A protein surface that mixes hydrophobic and charged side chains poses a chemical problem: a binder must cover the nonpolar parts without stranding charges away from water or a partner. The target here, a bacterial RelE/ParE family toxin from a type II toxin-antitoxin system, offered such a site, with leucines and isoleucines lying among lysines and acidic residues.

Target sequence: MKLEISDIAKENLKKFNKKDYTKIKEKLIYLCDNYEIIKDSKNITSLVNFSNFYRYRISSDIRAVFQIKDDKITILILKIGHRKDIYK

Starting nanobody (VHH): QLQLVESGGGLVQPGGSLRLSCEASGFTFDFSHMGWYRQAPGKQRELVAYISFSGSTNYADSVKGRFTISRDNAKNTVYLQMNSLRPEDTAIYYCAKLKVLPGILRPDYWGKGTPVTVSS

All structures and outcomes were computed rather than measured, with each variant judged by how a structure prediction model rated its interface. Numbering is sequential along each chain and follows no antibody scheme.

The first step made the binder edits F53Y/P102N. F53, in CDR2, lay against target T22, K25, E26 and I29, while P102, in CDR3, grazed target Y30 and N34. The variant ranked better and became the current lead. Y53 kept target K25 and I29, and N102 formed a backbone hydrogen bond with target N34. In CDR1, T28 gained a backbone-to-backbone hydrogen bond with target L3 and packing on I5, although binder D30 lost its salt bridge to target K25. The added bonds may explain the gain, but neither edit was tested alone.

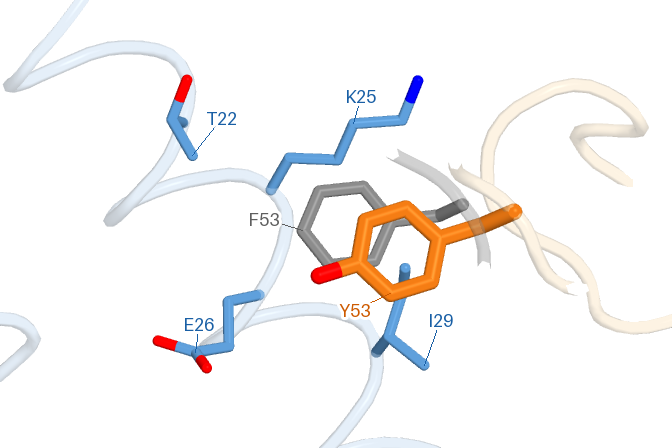
F53Y beside target T22, K25, E26 and I29, with the old side chain gray, the new one orange and target residues blue. Each close-up shows one of several predicted models, with close polar atoms joined by dashes; only those that persist from model to model count as bonds in the text.

Next came F31G/Y53N. F31, in CDR1, rested on target L3, I5, K25 and I29, sharing the latter two with binder Y53. Predicted affinity was far lower, and the model could not place the binder reliably. Removing both rings probably took away too much nonpolar surface.

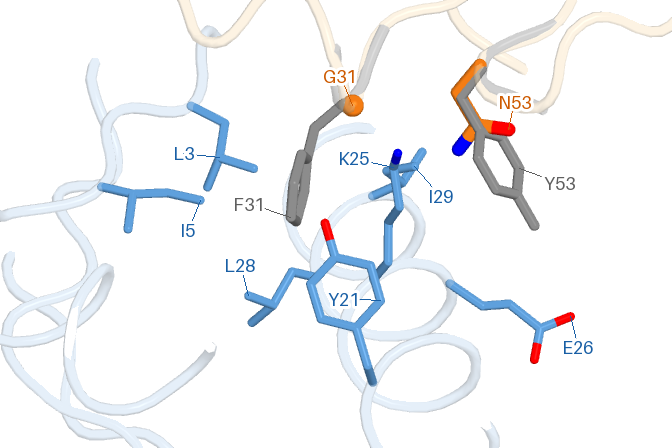
F31G/Y53N overlaid on the earlier pose, near target L3, I5, K25 and I29.

Y53K/K97Y changed the ring over target K25 and I29, along with a CDR3 lysine that skimmed target M1 and D33. This pair ranked far worse and gave no dependable binding geometry. A lysine at 53 might have repelled target K25, though the bulk added at 97 could also have been responsible.

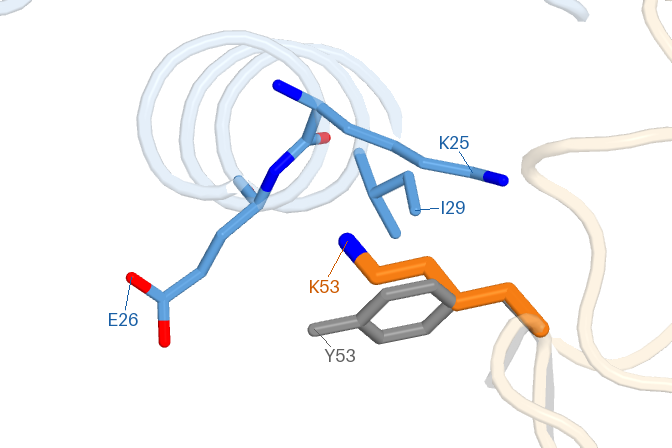
Y53K overlaid on the earlier pose, beside target K25, E26 and I29.

Within CDR3, K99P/L101F replaced a lysine lying on target D33 and a leucine touching target N34 and I37. By the model, the variant was much less likely to bind, and its placement was uncertain. Proline may have restricted the loop's backbone, or phenylalanine may have fitted poorly.

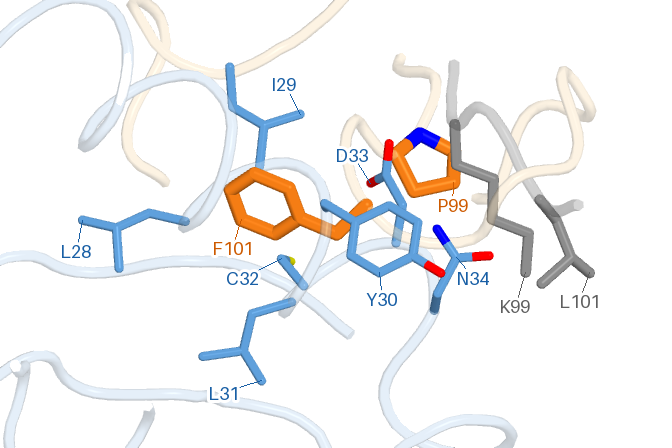
K99P/L101F overlaid on the earlier pose, along target L28 through N34.

Y53I/Y109I exchanged two tyrosines, one on target K25 and I29, the other in CDR3 and lightly touching target M1, K2 and I73. The exchange was expected to hurt badly. No trustworthy complex emerged, so contacts could not show which edit mattered.

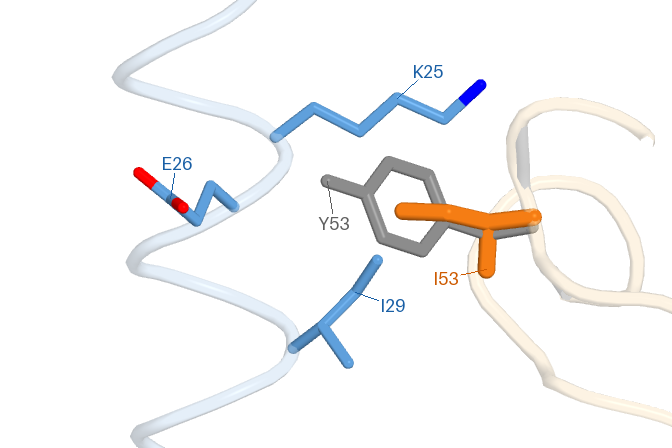
Y53I overlaid on the earlier pose, with target K25, E26 and I29.

Y53F/L101V restored phenylalanine over target K25 and I29 and shortened the leucine against target N34 and I37. The ranking hardly moved, and the current lead stayed. F53 regained target T22 and E26, while V101 made only glancing contact. The binder's D30 salt bridge returned as T28 lost its added contacts, suggesting a roughly even trade.

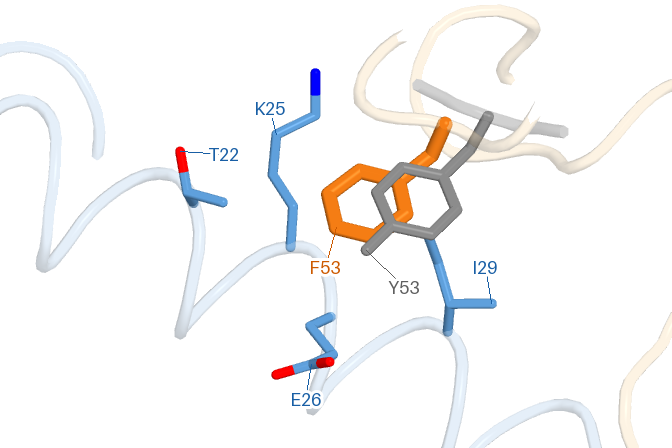
Y53F beside target T22, K25, E26 and I29.

The single edit F27M altered a CDR1 residue that only brushed target K2 and L3. It ranked far worse, leaving the binder without a reliable position. Such slight contacts did not explain the loss, but the ring may have supported the shape of CDR1.

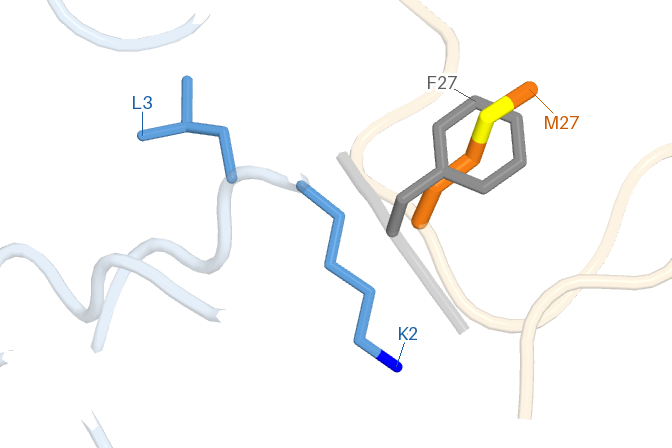
F27M near target K2 and L3.

F31V put a small branched side chain in place of the ring on target L3, I5, K25 and I29. Predicted affinity fell sharply, and no convincing pose was found. Valine, though hydrophobic, probably could not span this patch between strand and helix.

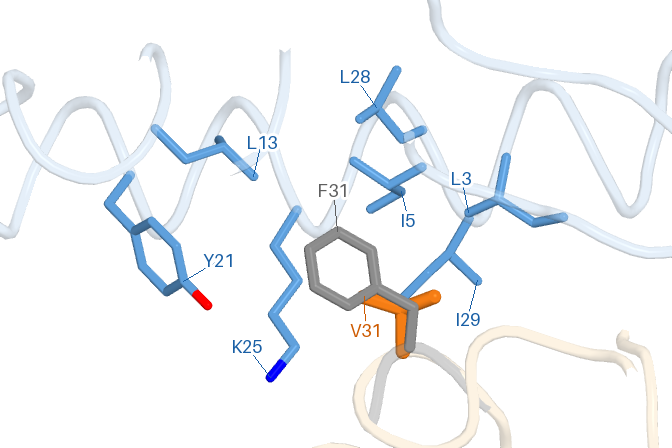
F31V overlaid on the earlier pose, among target L3, I5, K25 and I29.

V100N/Y109D changed a CDR3 valine with backbone hydrogen bonds to target D33 and N34, and the tyrosine at the edge of target M1, K2 and I73. The variant ranked worse. N100 kept those bonds, but D109 had no lasting contact, binder L101 left target N34 and I37, and binder T28 lost its backbone pairing with target L3. The more polar residues may have unsettled CDR3.

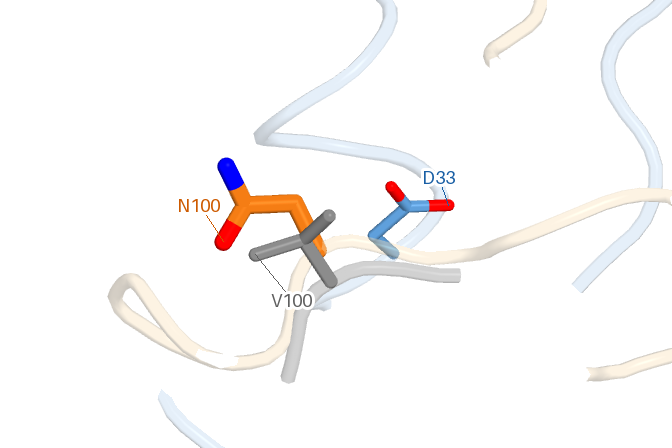
V100N beside target D33.

F31I/V100N placed isoleucine on the patch around target L3, I5, K25 and I29, and again replaced the valine bonded to target D33 and N34. Binding became far less likely by the model, which settled on no clear arrangement. A need for the ring at 31 would fit the F31V result, although N100 may have contributed.

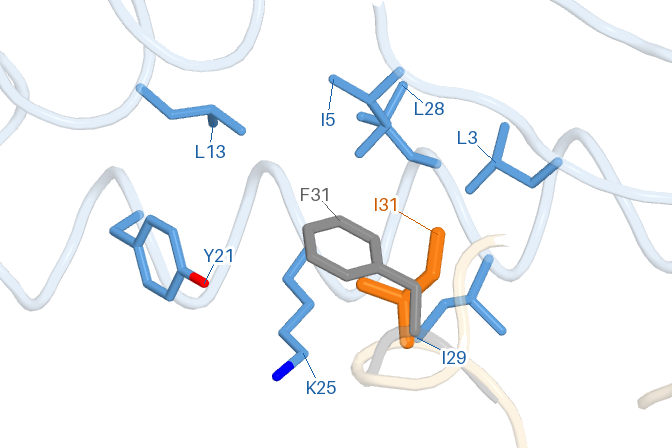
F31I overlaid on the earlier pose, among target L3, I5, K25 and I29.

D108M removed a CDR3 charge that lay just within reach of target M1. Predicted affinity was about the same, and the edit was not kept. Methionine touched target M1 just as lightly, apparently adding no useful packing.

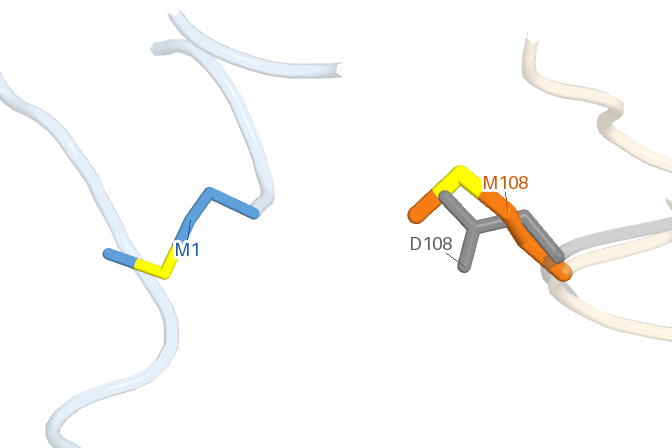
D108M near target M1.

In T28Y/Y53T, the old threonine was hydrogen-bonded to the target L3 backbone and lay on I5, while the old tyrosine covered target K25 and I29. Together the edits were expected to hurt. Y28 reached target K10 and T53 bonded to target K25, but the side-chain bond from 28 to target L3 disappeared, as did backbone bonds from binder D30 and N102. The new contacts seemingly did not repay those losses.

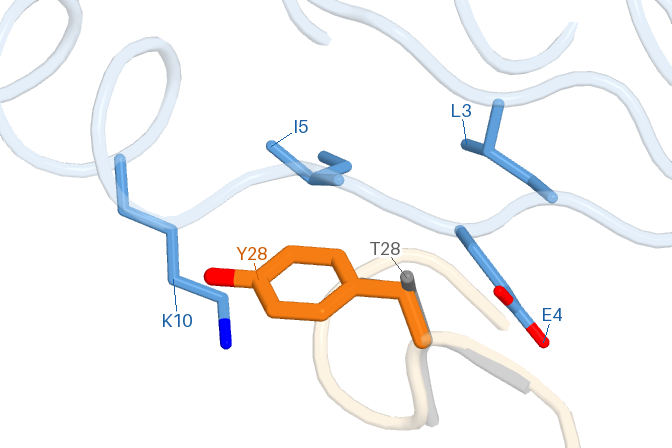
T28Y beside target L3, E4, I5 and K10.

K99Y substituted an aromatic ring for the CDR3 lysine resting on target D33. It ranked far better and joined F53Y/P102N in the current lead. The binder shifted, with Y99 settling against target M1 and K2. Binder D30 gained a hydrogen bond to target Y21 and a salt bridge to K25, and binder F31 also reached Y21. The price was the binder's T28 bonds to target L3 and its D30 backbone bond to target K25. The ring probably suited the methionine and the lysine's hydrocarbon stem, favoring a better overall seating.

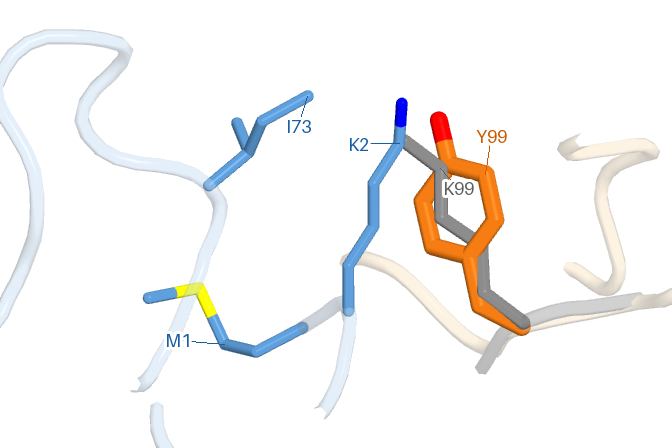
K99Y near target M1, K2 and I73, with the old binder overlaid on the new pose.

H33N/Y99K returned lysine to the position on target M1 and K2, and replaced a CDR1 histidine that packed against and hydrogen-bonded to target D33. Predicted affinity was much lower, with no credible pose. Losing Y99 was a likely cause, perhaps compounded by losing the histidine.

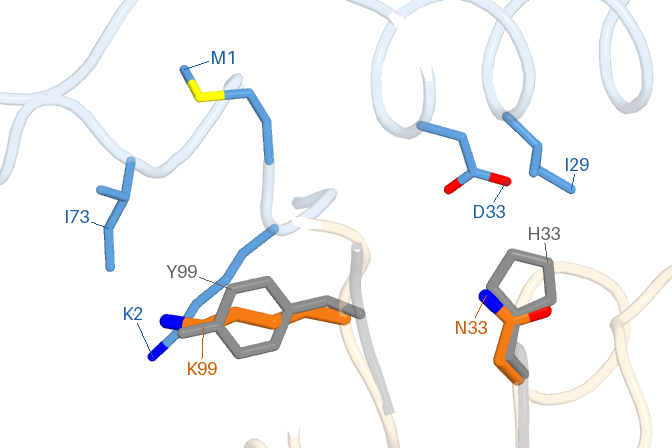
H33N/Y99K overlaid on the earlier pose, near target M1, K2 and D33.

Y99F/N102R removed the hydroxyl from the ring on target M1 and K2, and changed an asparagine that by now only grazed target E36. The variant ranked level with the current lead and was set aside. Both new residues kept the old contacts, suggesting that the ring at 99 mattered more than its hydroxyl.

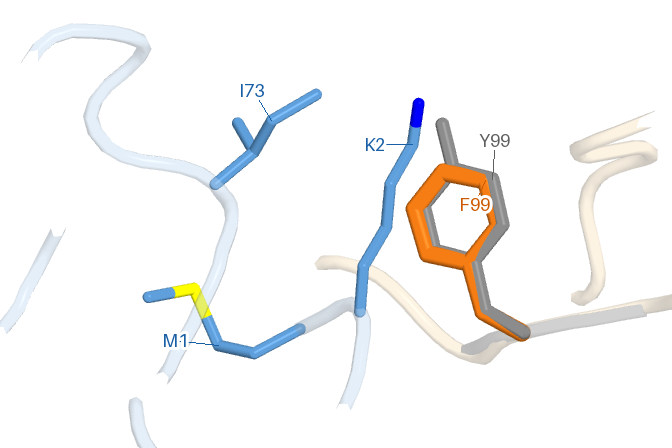
Y99F beside target M1, K2 and I73.

Y53G/V100K removed the side chain covering target K25 and I29, and replaced a valine that now paired with the target M1 backbone and lay on D33. Predicted affinity was higher, and both edits entered the current lead. G53 made a backbone hydrogen bond to target K25, while K100 preserved valine's contacts. Binder F31 left target I29 and gained L13 and L28. Glycine may have let that ring sit deeper, and lysine may have complemented the acidic target D33, but their effects were not separated.

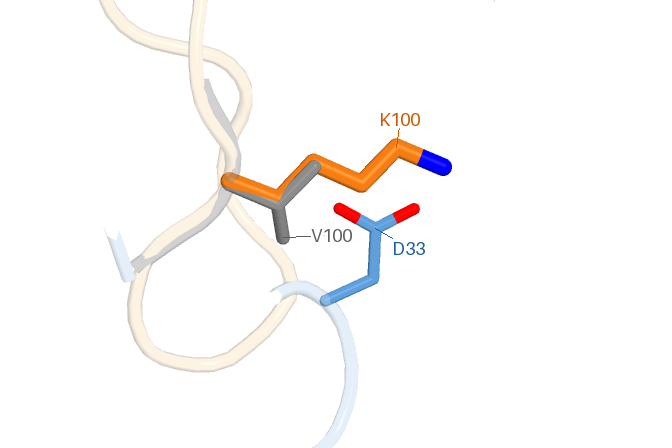
V100K beside target D33.

F31V was then tried in this setting, where the ring touched target L3, I5, L13, Y21, K25 and L28. It ranked worse. Valine kept target L3, I5 and K25 and picked up I29, but lost L13, Y21 and L28, and the binder's D30 salt bridge broke. Again, the smaller side chain seemed unable to fill the patch.

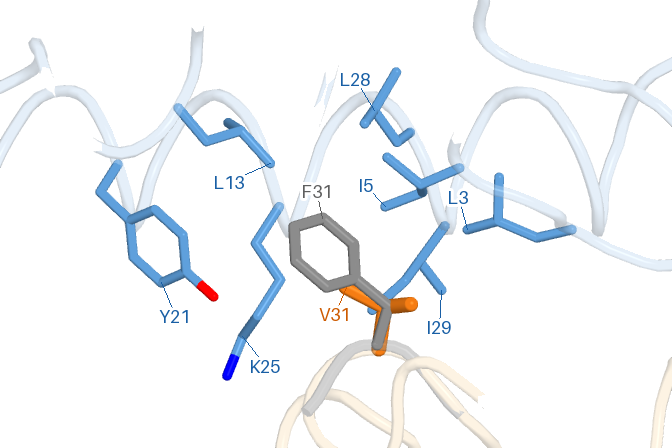
F31V among target L3, I5, L13, Y21, K25, L28 and I29.

The best design carried F53G/K99Y/V100K/P102N and ranked far better than the start, with a confidently predicted interface.

Its sequence: QLQLVESGGGLVQPGGSLRLSCEASGFTFDFSHMGWYRQAPGKQRELVAYISGSGSTNYADSVKGRFTISRDNAKNTVYLQMNSLRPEDTAIYYCAKLYKLNGILRPDYWGKGTPVTVSS

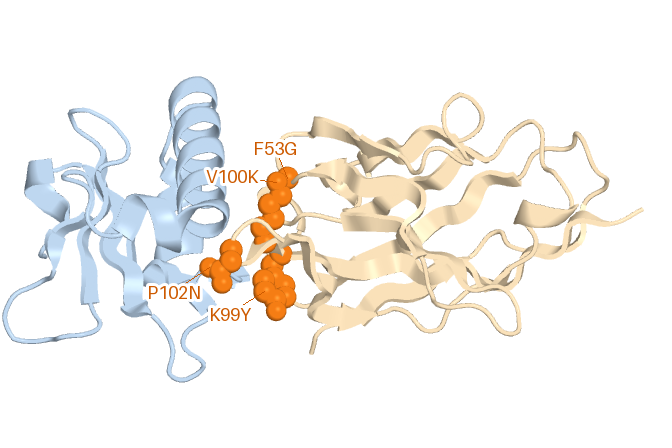
The whole final complex, with the target pale blue, the binder pale orange and side chains that differ from the start as orange spheres.

The predictions favored a binder with two aromatic anchors: phenylalanine at 31 in the patch around target L3, I5, L13, Y21 and L28, and tyrosine or phenylalanine at 99 against target M1 and K2. Polar partners surrounded them, with binder D30 meeting target Y21 and K25, binder H33 meeting target D33, and binder D108 forming a salt bridge with target K2. Binder T28 covered target I5, and binder L101 covered target M1 and I73. Glycine at 53 and lysine at 100, both making backbone hydrogen bonds, were favored as a pair.

The predictions argued against shrinking F31 or replacing F27 with methionine, despite how little F27 touched the target. Proline at 99, asparagine at 33, replacements for Y109, and asparagine, lysine, isoleucine or threonine at 53 also appeared in poorer variants, but always beside another edit, so the case for avoiding them was less certain.